# Designing a minibinder for a Clostridium integrase core domain protein

Target sequence: MRISHTTIYRWLHKERFAQSASIHLRHEGRQHGERRGKLLGIRTLKQRGREIWRRERIGDWELDTIISSSKQSQAGILTMCDRKSRFCILVLLERCHSQSHVFRVLSSVVSSFPCHSFTADQGTEFRCYAKVENELGLPMYFCSPSSPWQKGSVENLNGLVREFFPKGTNFVDVSPKQVAHAMFLLNNRPRKCLNWLTPAEAIAAASF

Starting binder sequence: MEDVIFESDEDYWDLLEELMDAILDQVEKEYGRLGDIDDETYQQVASEAEARFEEQAAPYIASFRRQR

Structure prediction before any mutation:
């Protein structure tokens, strides 16, 4: 069965992450009496399989955040870019440096979209990786310091997002509708790297 | 050395992606397909690919930074 463009656009209009209390209660109930996660080391890009390096499948997401000016607020956007299709997910966050807010968003995305792995820089908001591995069953790989080309798809995406929300934007003033609109336009923009398909077309085609 | 002119940020990121793919083709010819080699060799080959990329990408990274 093929996924329609209408189904993909409904995914694009997923509301802000808001299920924090339910997720917290489940984790407390499951974590009693059991240790989770690894204590040592992080997964590096050298540990990614060929399928991730070669962009061979849907579900390998690059992650980053776009922040408000440091004097304005902690609000920002979690940006996610699928390595194969360039399909993007943008989620407005009240506290973009919060591990728990990032984890809640990833939990929601996993339930709504294909997910096999995450790649991120070594930001404090992504130190929820042990939880992601233990609770969601997905590896999180970390870039080398100062190596933005290792997550070039999300770096390119962040540049495009700034066309809608320029530097200096305070994200407390940005509505979920504005973020959803930007996401819709970006997922429907033909891309040269996709032979002029849109990300929405590319992710729909790869589902078959 | 003359700078490479990028008409868009997307052209820059696309070039870096193509360069990494070409490097991966080179290392797979030398060491075998990444999915078919042992874990220690894989990590060494991945490190080699990253080092080759950084060396070969340096002029493009520098040009891109100067044009921003």
């Amino acid at each position: 069965m093929r996924i329609s463009h209408t189904t993909i656009y409904r995914w694009l209009h997923k509301e802000r992450f808001a299920q924090s209390a339910s997720i917290h209660l489940r984790h407390e109930g499951r974590q009693h009496g059991e240790r989770r996660g690894k204590l040592l080391g992080i997964r590096t890009l050298k540990q990614r399989g060929r399928e991730i390096w070669r962009r061979e499948r849907i579900g390998d997401w690059e992650l980053d955040t776009i922040i408000s000016s440091s004097k304005q607020s902690q609000a920002g956007i979690l940006t996610m870019c699928d390595r194969k299709s360039r399909f993007c997910i943008l989620v407005l966050l009240e506290r973009c440096h919060s591990q728990s807010h990032v984890f809640r968003v990833l939990s929601s995305v996993v339930s709504s979209f294909p997910c096999h792995s995450f790649t991120a820089d070594q930001g404090t908001e992504f130190r929820c990786y042990a939880k992601v591995e233990n609770e969601l069953g997905l590896p999180m790989y970390f870039c080398s310091p100062s190596s933005p080309w290792q997550k070039g798809s999300v770096e390119n995406l962040n540049g495009l997002v700034r066309e809608f929300f320029p530097k200096g934007t305070n994200f407390v003033d940005v509505s979920p509708k504005q973020v959803a609109h930007a996401m819709f336009l970006l997922n429907n923009r033909p891309r040269k790297c996709l032979n002029w398909l849109t990300p929405a077309e590319a992710i729909a085609a790869a589902s078959f | 050395m003359e700078d490479v002119i990028f008409e868009s940020d997307e052209d820059y990121w696309d070039l870096l992606e193509e360069l990494m793919d070409a490097i991966l083709d080179q290392v797979e010819k030398e060491y075998g397909r990444l999915g078919d080699i042992d874990d220690e060799t894989y990590q060494q080959v991945a490190s080699e690919a990253e080092a080759r990329f950084e060396e070969q990408a340096a002029p493009y990274i520098a040009s891109f930074r100067r044009q921003r």

All structures and binding outcomes here are computed predictions, not laboratory measurements.

## Binder helix 2

Problem: Does E50M, in binder helix 2, improve predicted binding, or is it a liability?

Solution: It improves predicted binding. The glutamate rests against target W53 alone, whereas methionine also reaches target L45 and K46. A flexible, nonpolar side chain probably suits this patch better. This variant becomes the template, the best design so far, on which further swaps are made.

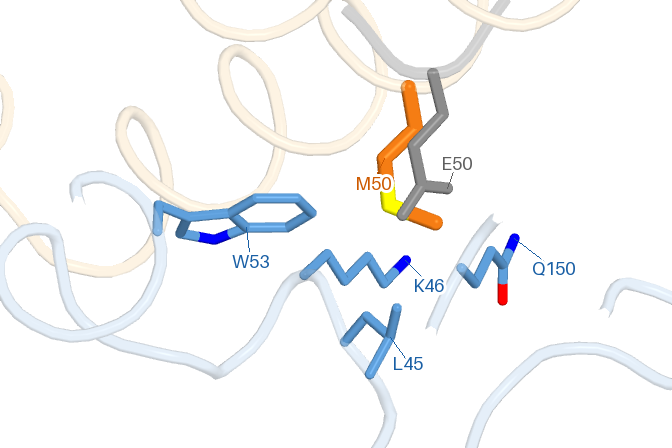
E50M beside target L45, K46, W53 and Q150, with the old side chain gray, the new one orange and target residues blue. Only one of the repeated predictions is pictured each time, with dashes for its possible hydrogen bonds; the text goes by what most predictions agree on, which may be fewer bonds.

Problem: Briefly, what does E54Y in helix 2 do to binding?

Solution: It greatly impairs predicted binding. In the template, binder E54 hydrogen-bonds to target Q150. Tyrosine may be too bulky here, but the variant cannot be placed reliably, so the cause is uncertain.

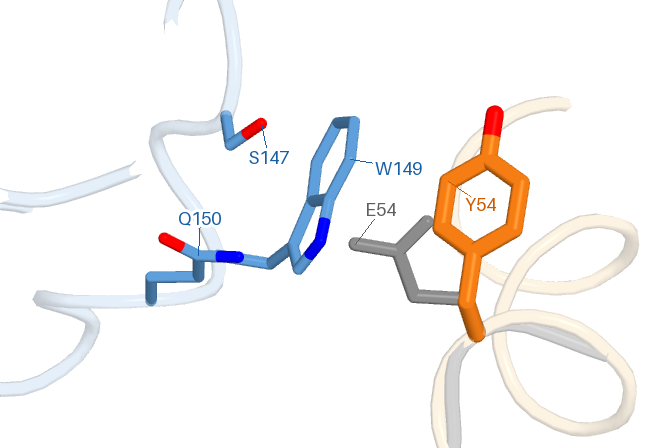
E54Y laid onto the template's pose, with target S147, W149 and Q150.

Problem: Is complex formation favoured or disfavoured by Y42F in helix 2?

Solution: Favoured, in the prediction. Tyrosine hydrogen-bonds to the backbone of target R48 and R50. Phenylalanine gives up those bonds and lies against target G49, R50 and W53, so losing the hydroxyl may let the ring settle better. F42 joins the template.

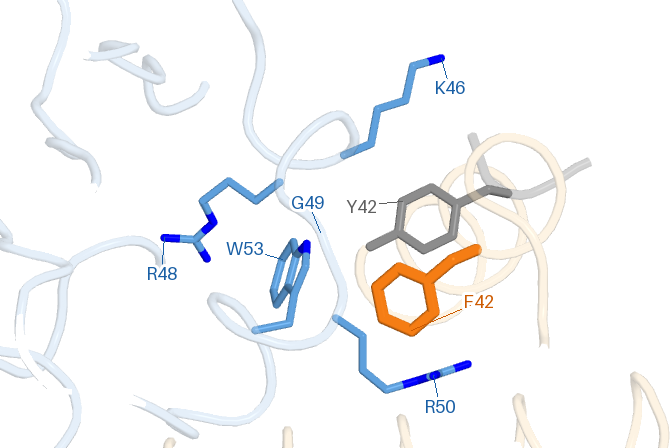
Y42F with target K46, R48, G49, R50 and W53.

## Both helices and the target's basic surface

Problem: Do L16I and D21E in helix 1, with S47E in helix 2, leave binding better or worse than the template's?

Solution: Worse, as modelled. Binder E21 and E47 gain salt bridges to target R54 and K46 respectively, while position 16 still only grazes target W149. Binder E28, however, loses its bridge to target R50. New charge pairs need not bring a net gain, though no single swap can be blamed.

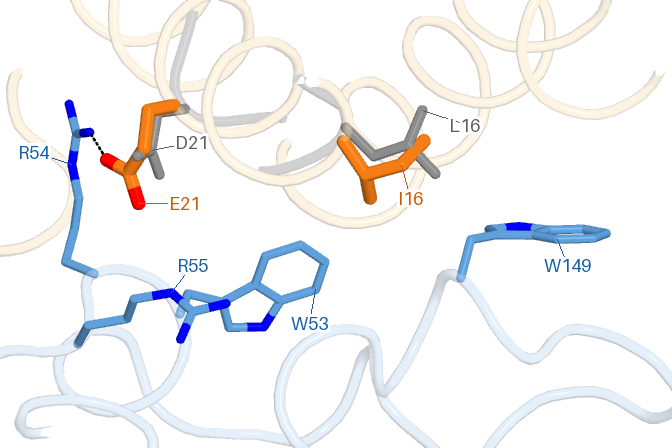
D21E and L16I with target W53, R54, R55 and W149.

Problem: Plainly, do D14Q and D25S in helix 1, with F42Y in helix 2, help or harm binding?

Solution: They harm predicted binding severely. Binder Q14 meets target C193, S25 holds target R54 by a hydrogen bond instead of a salt bridge, and Y42 bonds to the backbone of target R48 again. Tyrosine has already fared worse than phenylalanine, but its share of this loss is unknown.

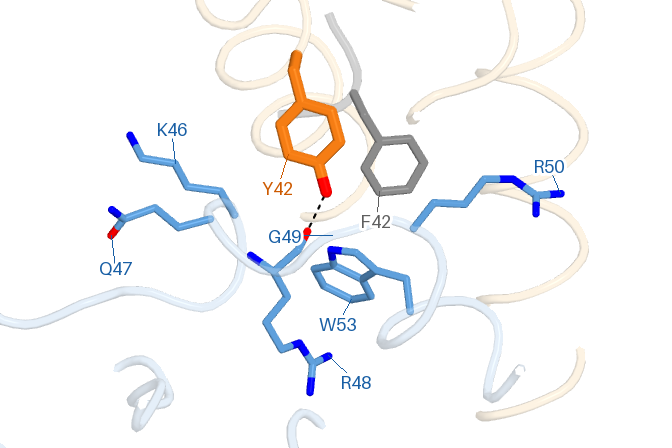
F42Y with target K46, Q47, R48, G49, R50 and W53.

Problem: Is D39E in helix 2 worth pursuing for binding?

Solution: No, it is predicted to bind worse. Neither acid makes a lasting target contact. Binder F42 slips from target R50 and W53 toward R48, so the effect may be indirect.

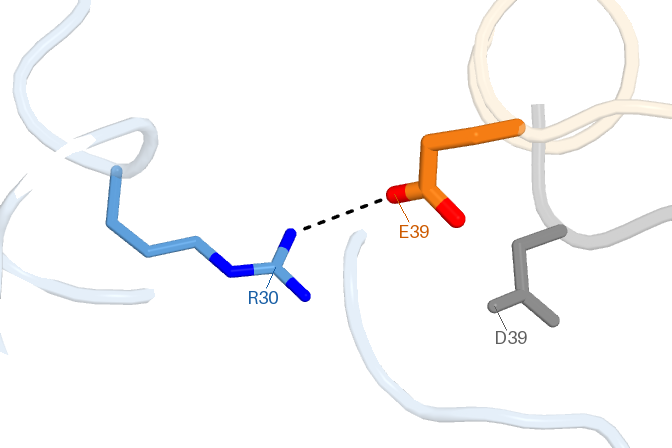
D39E with target R30.

Problem: Does E17D in helix 1 improve binding, or is it a liability?

Solution: Neither; it is predicted to be neutral. The shorter aspartate no longer leans on target R55 but keeps the salt bridges to target R55 and R86. Charge seems to matter more than length. The template keeps E17.

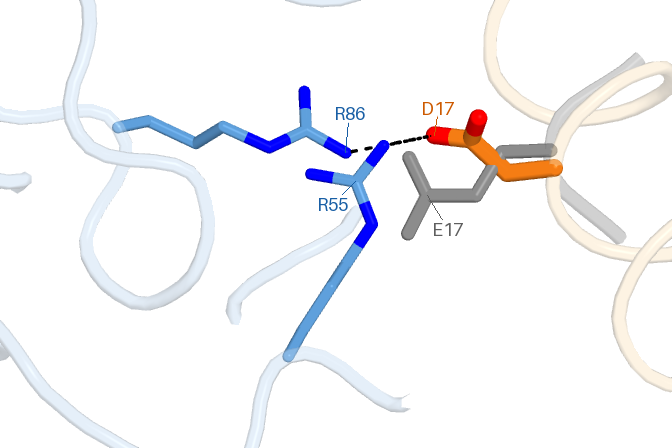
E17D with target R55 and R86.

Problem: Briefly, how does E17N affect binding?

Solution: It sharply impairs modelled binding. Asparagine touches target G152 but forms neither salt bridge. Since the similarly sized aspartate is tolerated, the missing negative charge is the likely cause.

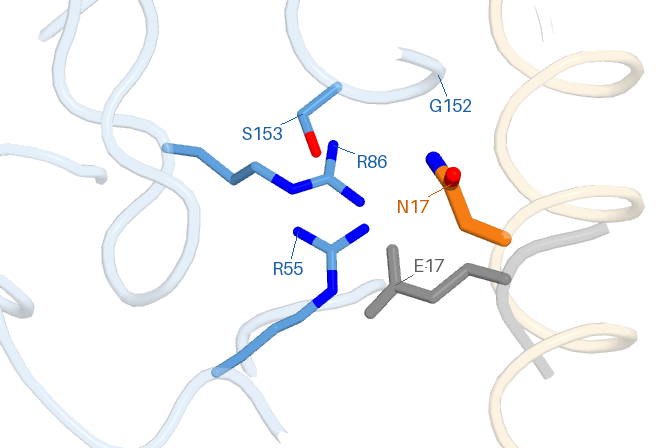
E17N with target R55, R86, G152 and S153.

## Around target W53 and W149

Problem: Is complex formation favoured or disfavoured by A46M in helix 2?

Solution: Neither; predicted formation is about the same. Like alanine, methionine contacts target K46 and W53. Binder R33 and L34 gain contact with target R50 while binder F42 loses some packing, so the changes may cancel. The template keeps A46.

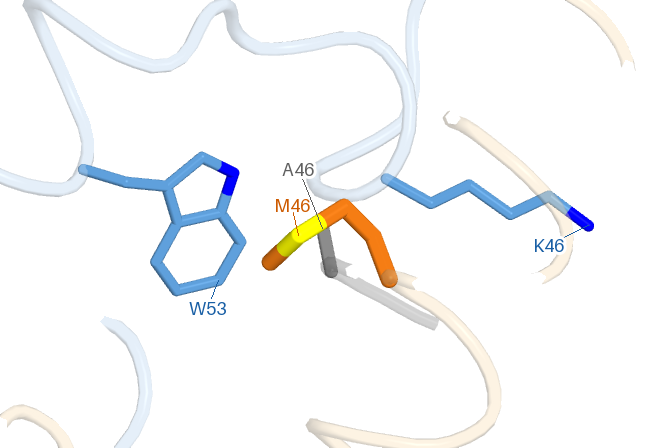
A46M with target K46 and W53.

Problem: Does M50N in helix 2 leave binding better or worse than the template's?

Solution: Far worse, by prediction. Asparagine keeps target W53 but loses methionine's contacts with target L45 and K46. Together with E50M, this suggests that the site rewards nonpolar reach, and that merely removing a charge is not enough.

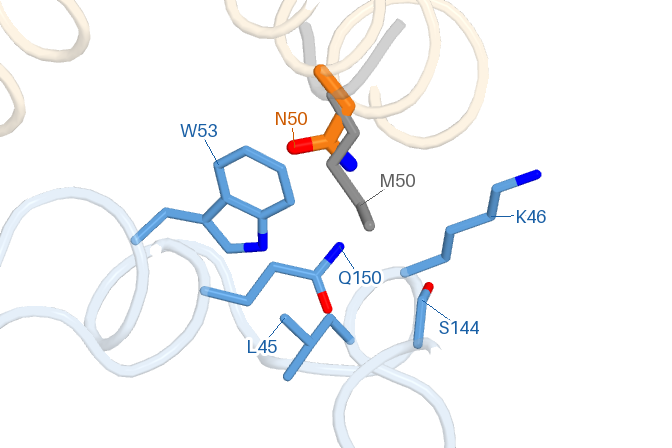
M50N with target L45, K46, W53, S144 and Q150.

Problem: Plainly, do L24K and D25E in helix 1, with I61V in helix 2, help or harm?

Solution: They do great harm to predicted binding. In the template, binder L24 sits against target W53 and R54, binder D25 pairs with that arginine, and binder I61 touches target W149. The variant has no dependable pose. Lysine beside an arginine is a plausible problem, but the swaps cannot be separated.

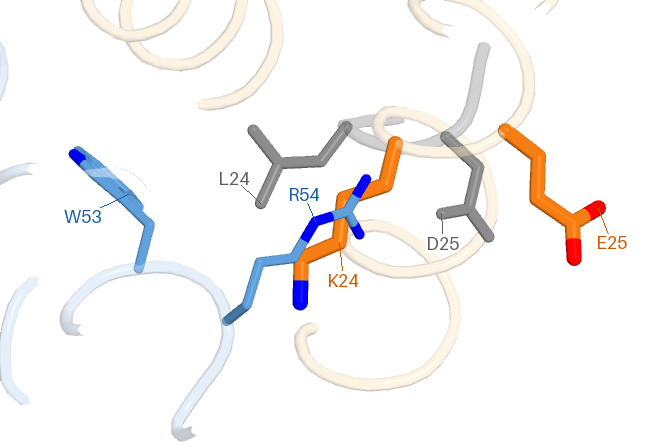
L24K and D25E laid onto the template's pose, with target W53 and R54.

Problem: Is W13K in helix 1 worth pursuing?

Solution: No, it is expected to bind far worse. The tryptophan spreads across target W149, G152, E155 and N156, and with lysine no convincing arrangement emerges. A thin, charged chain probably cannot replace that broad ring.

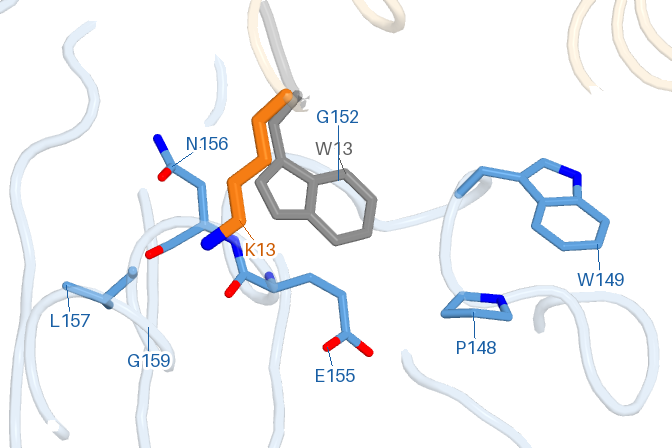
W13K laid onto the template's pose, with target P148, W149, G152, E155, N156, L157 and G159.

## Helix 1, the loop and the start of helix 2

Problem: Does D9H in helix 1, combined with D39E and A46I in helix 2, improve binding, or is it a liability?

Solution: The combination improves predicted binding. Binder D9 has no stable partner, whereas histidine hydrogen-bonds to the side chain and backbone of target N156 and nestles against target G159 and L160. Binder I46 retains alanine's contacts with target K46 and W53, and position 39 still makes none. Binder E10 also regains a salt bridge to target R191. The histidine's contacts are suggestive, but this variant cannot assign credit. All three swaps enter the template.

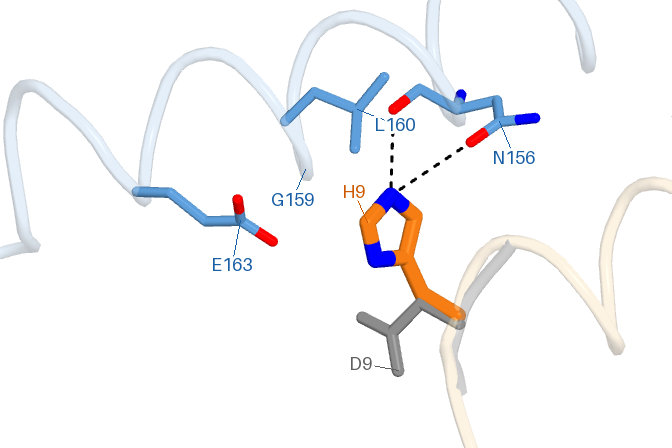
D9H with target N156, G159, L160 and E163.

Problem: Briefly, what does E17D do to binding on this template?

Solution: It has essentially no predicted effect. Aspartate again sheds the packing against target R55 while keeping the bridges to target R55 and R86. E17 stays.

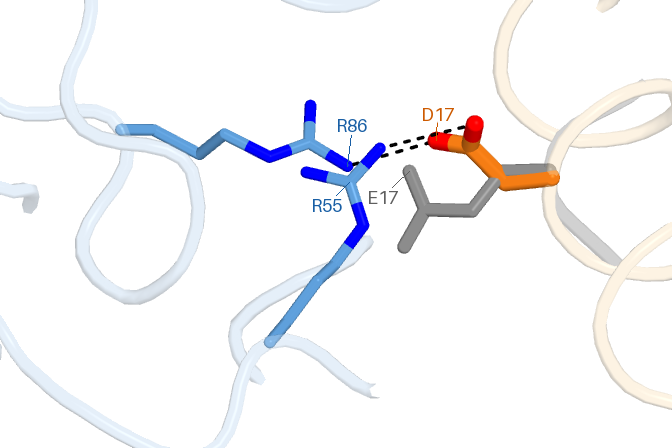
E17D with target R55 and R86.

Problem: Is complex formation favoured or disfavoured by E10R in helix 1?

Solution: Strongly disfavoured, as computed. Glutamate pairs with target R189 and R191. Arginine still touches target L160 but brings a positive charge near target R189. The binder shifts and its H9 loses hold of target N156, plausibly because of that repulsion.

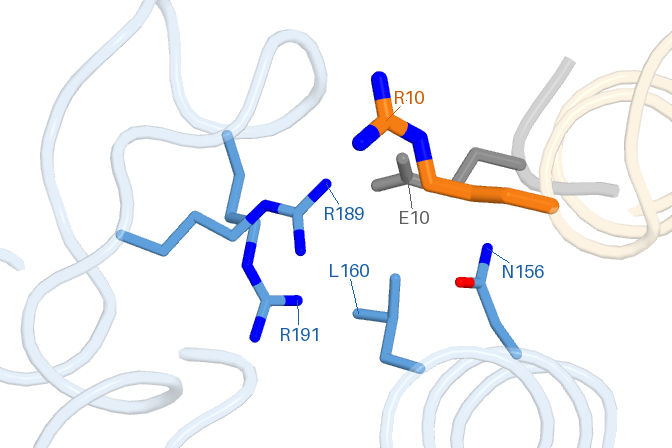
E10R with target N156, L160, R189 and R191.

Problem: Does L34H, in the loop between the binder's helices, leave binding better or worse than the template's?

Solution: Much worse, in the prediction. Leucine lies against target R50, while histidine finds no steady partner and the pose moves. Leucine may also help shape the loop, since one lost contact hardly explains so large a drop.

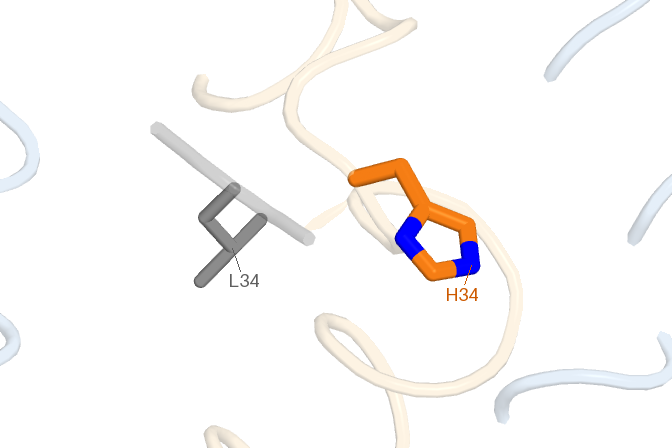
L34H with the old binder laid onto the new pose and no target residue close enough to draw.

Problem: Plainly, does I46A in helix 2 help or harm binding?

Solution: It harms predicted binding. Alanine keeps target K46 but loses target W53. This reversal isolates binder I46 as a contributor in this template. Because methionine brings no gain in the earlier variant, isoleucine's branched shape may matter more than bulk alone.

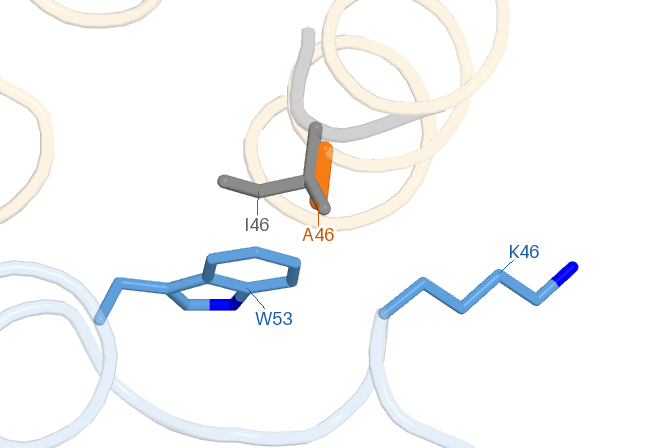
I46A with target K46 and W53.

## What this target wants from a binder

The best design carries D9H, D39E, Y42F, A46I and E50M. It is predicted to bind far better than the starting binder, with a confidently modelled interface.

Final sequence: MEDVIFESHEDYWDLLEELMDAILDQVEKEYGRLGDIDEETFQQVISEAMARFEEQAAPYIASFRRQR

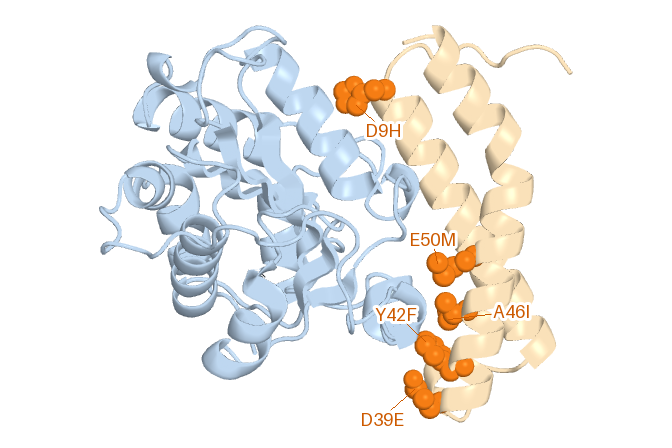
The final complex, with the target pale blue, the binder pale orange and side chains that differ from the start as orange spheres.

On binder helix 1, the predictions favour acids facing the target's arginines: E10 for target R189 and R191, and either glutamate or aspartate at 17 for target R55 and R86. They also favour the broad ring of binder W13. Binder H9 fits against target N156, and binder L24 and D25 against target R54, although none of these is tested alone.

Around target L45 to W53, the predictions favour nonpolar binder side chains: leucine at 34, phenylalanine at 42, isoleucine at 46 and methionine at 50. Binder E39 is carried along without evidence of benefit and fares worse on its own.

The predictions argue against reversing the charge at binder position 10, removing it at 17, putting polar residues at 13, 34 or 50, or placing tyrosine at 42 or 54.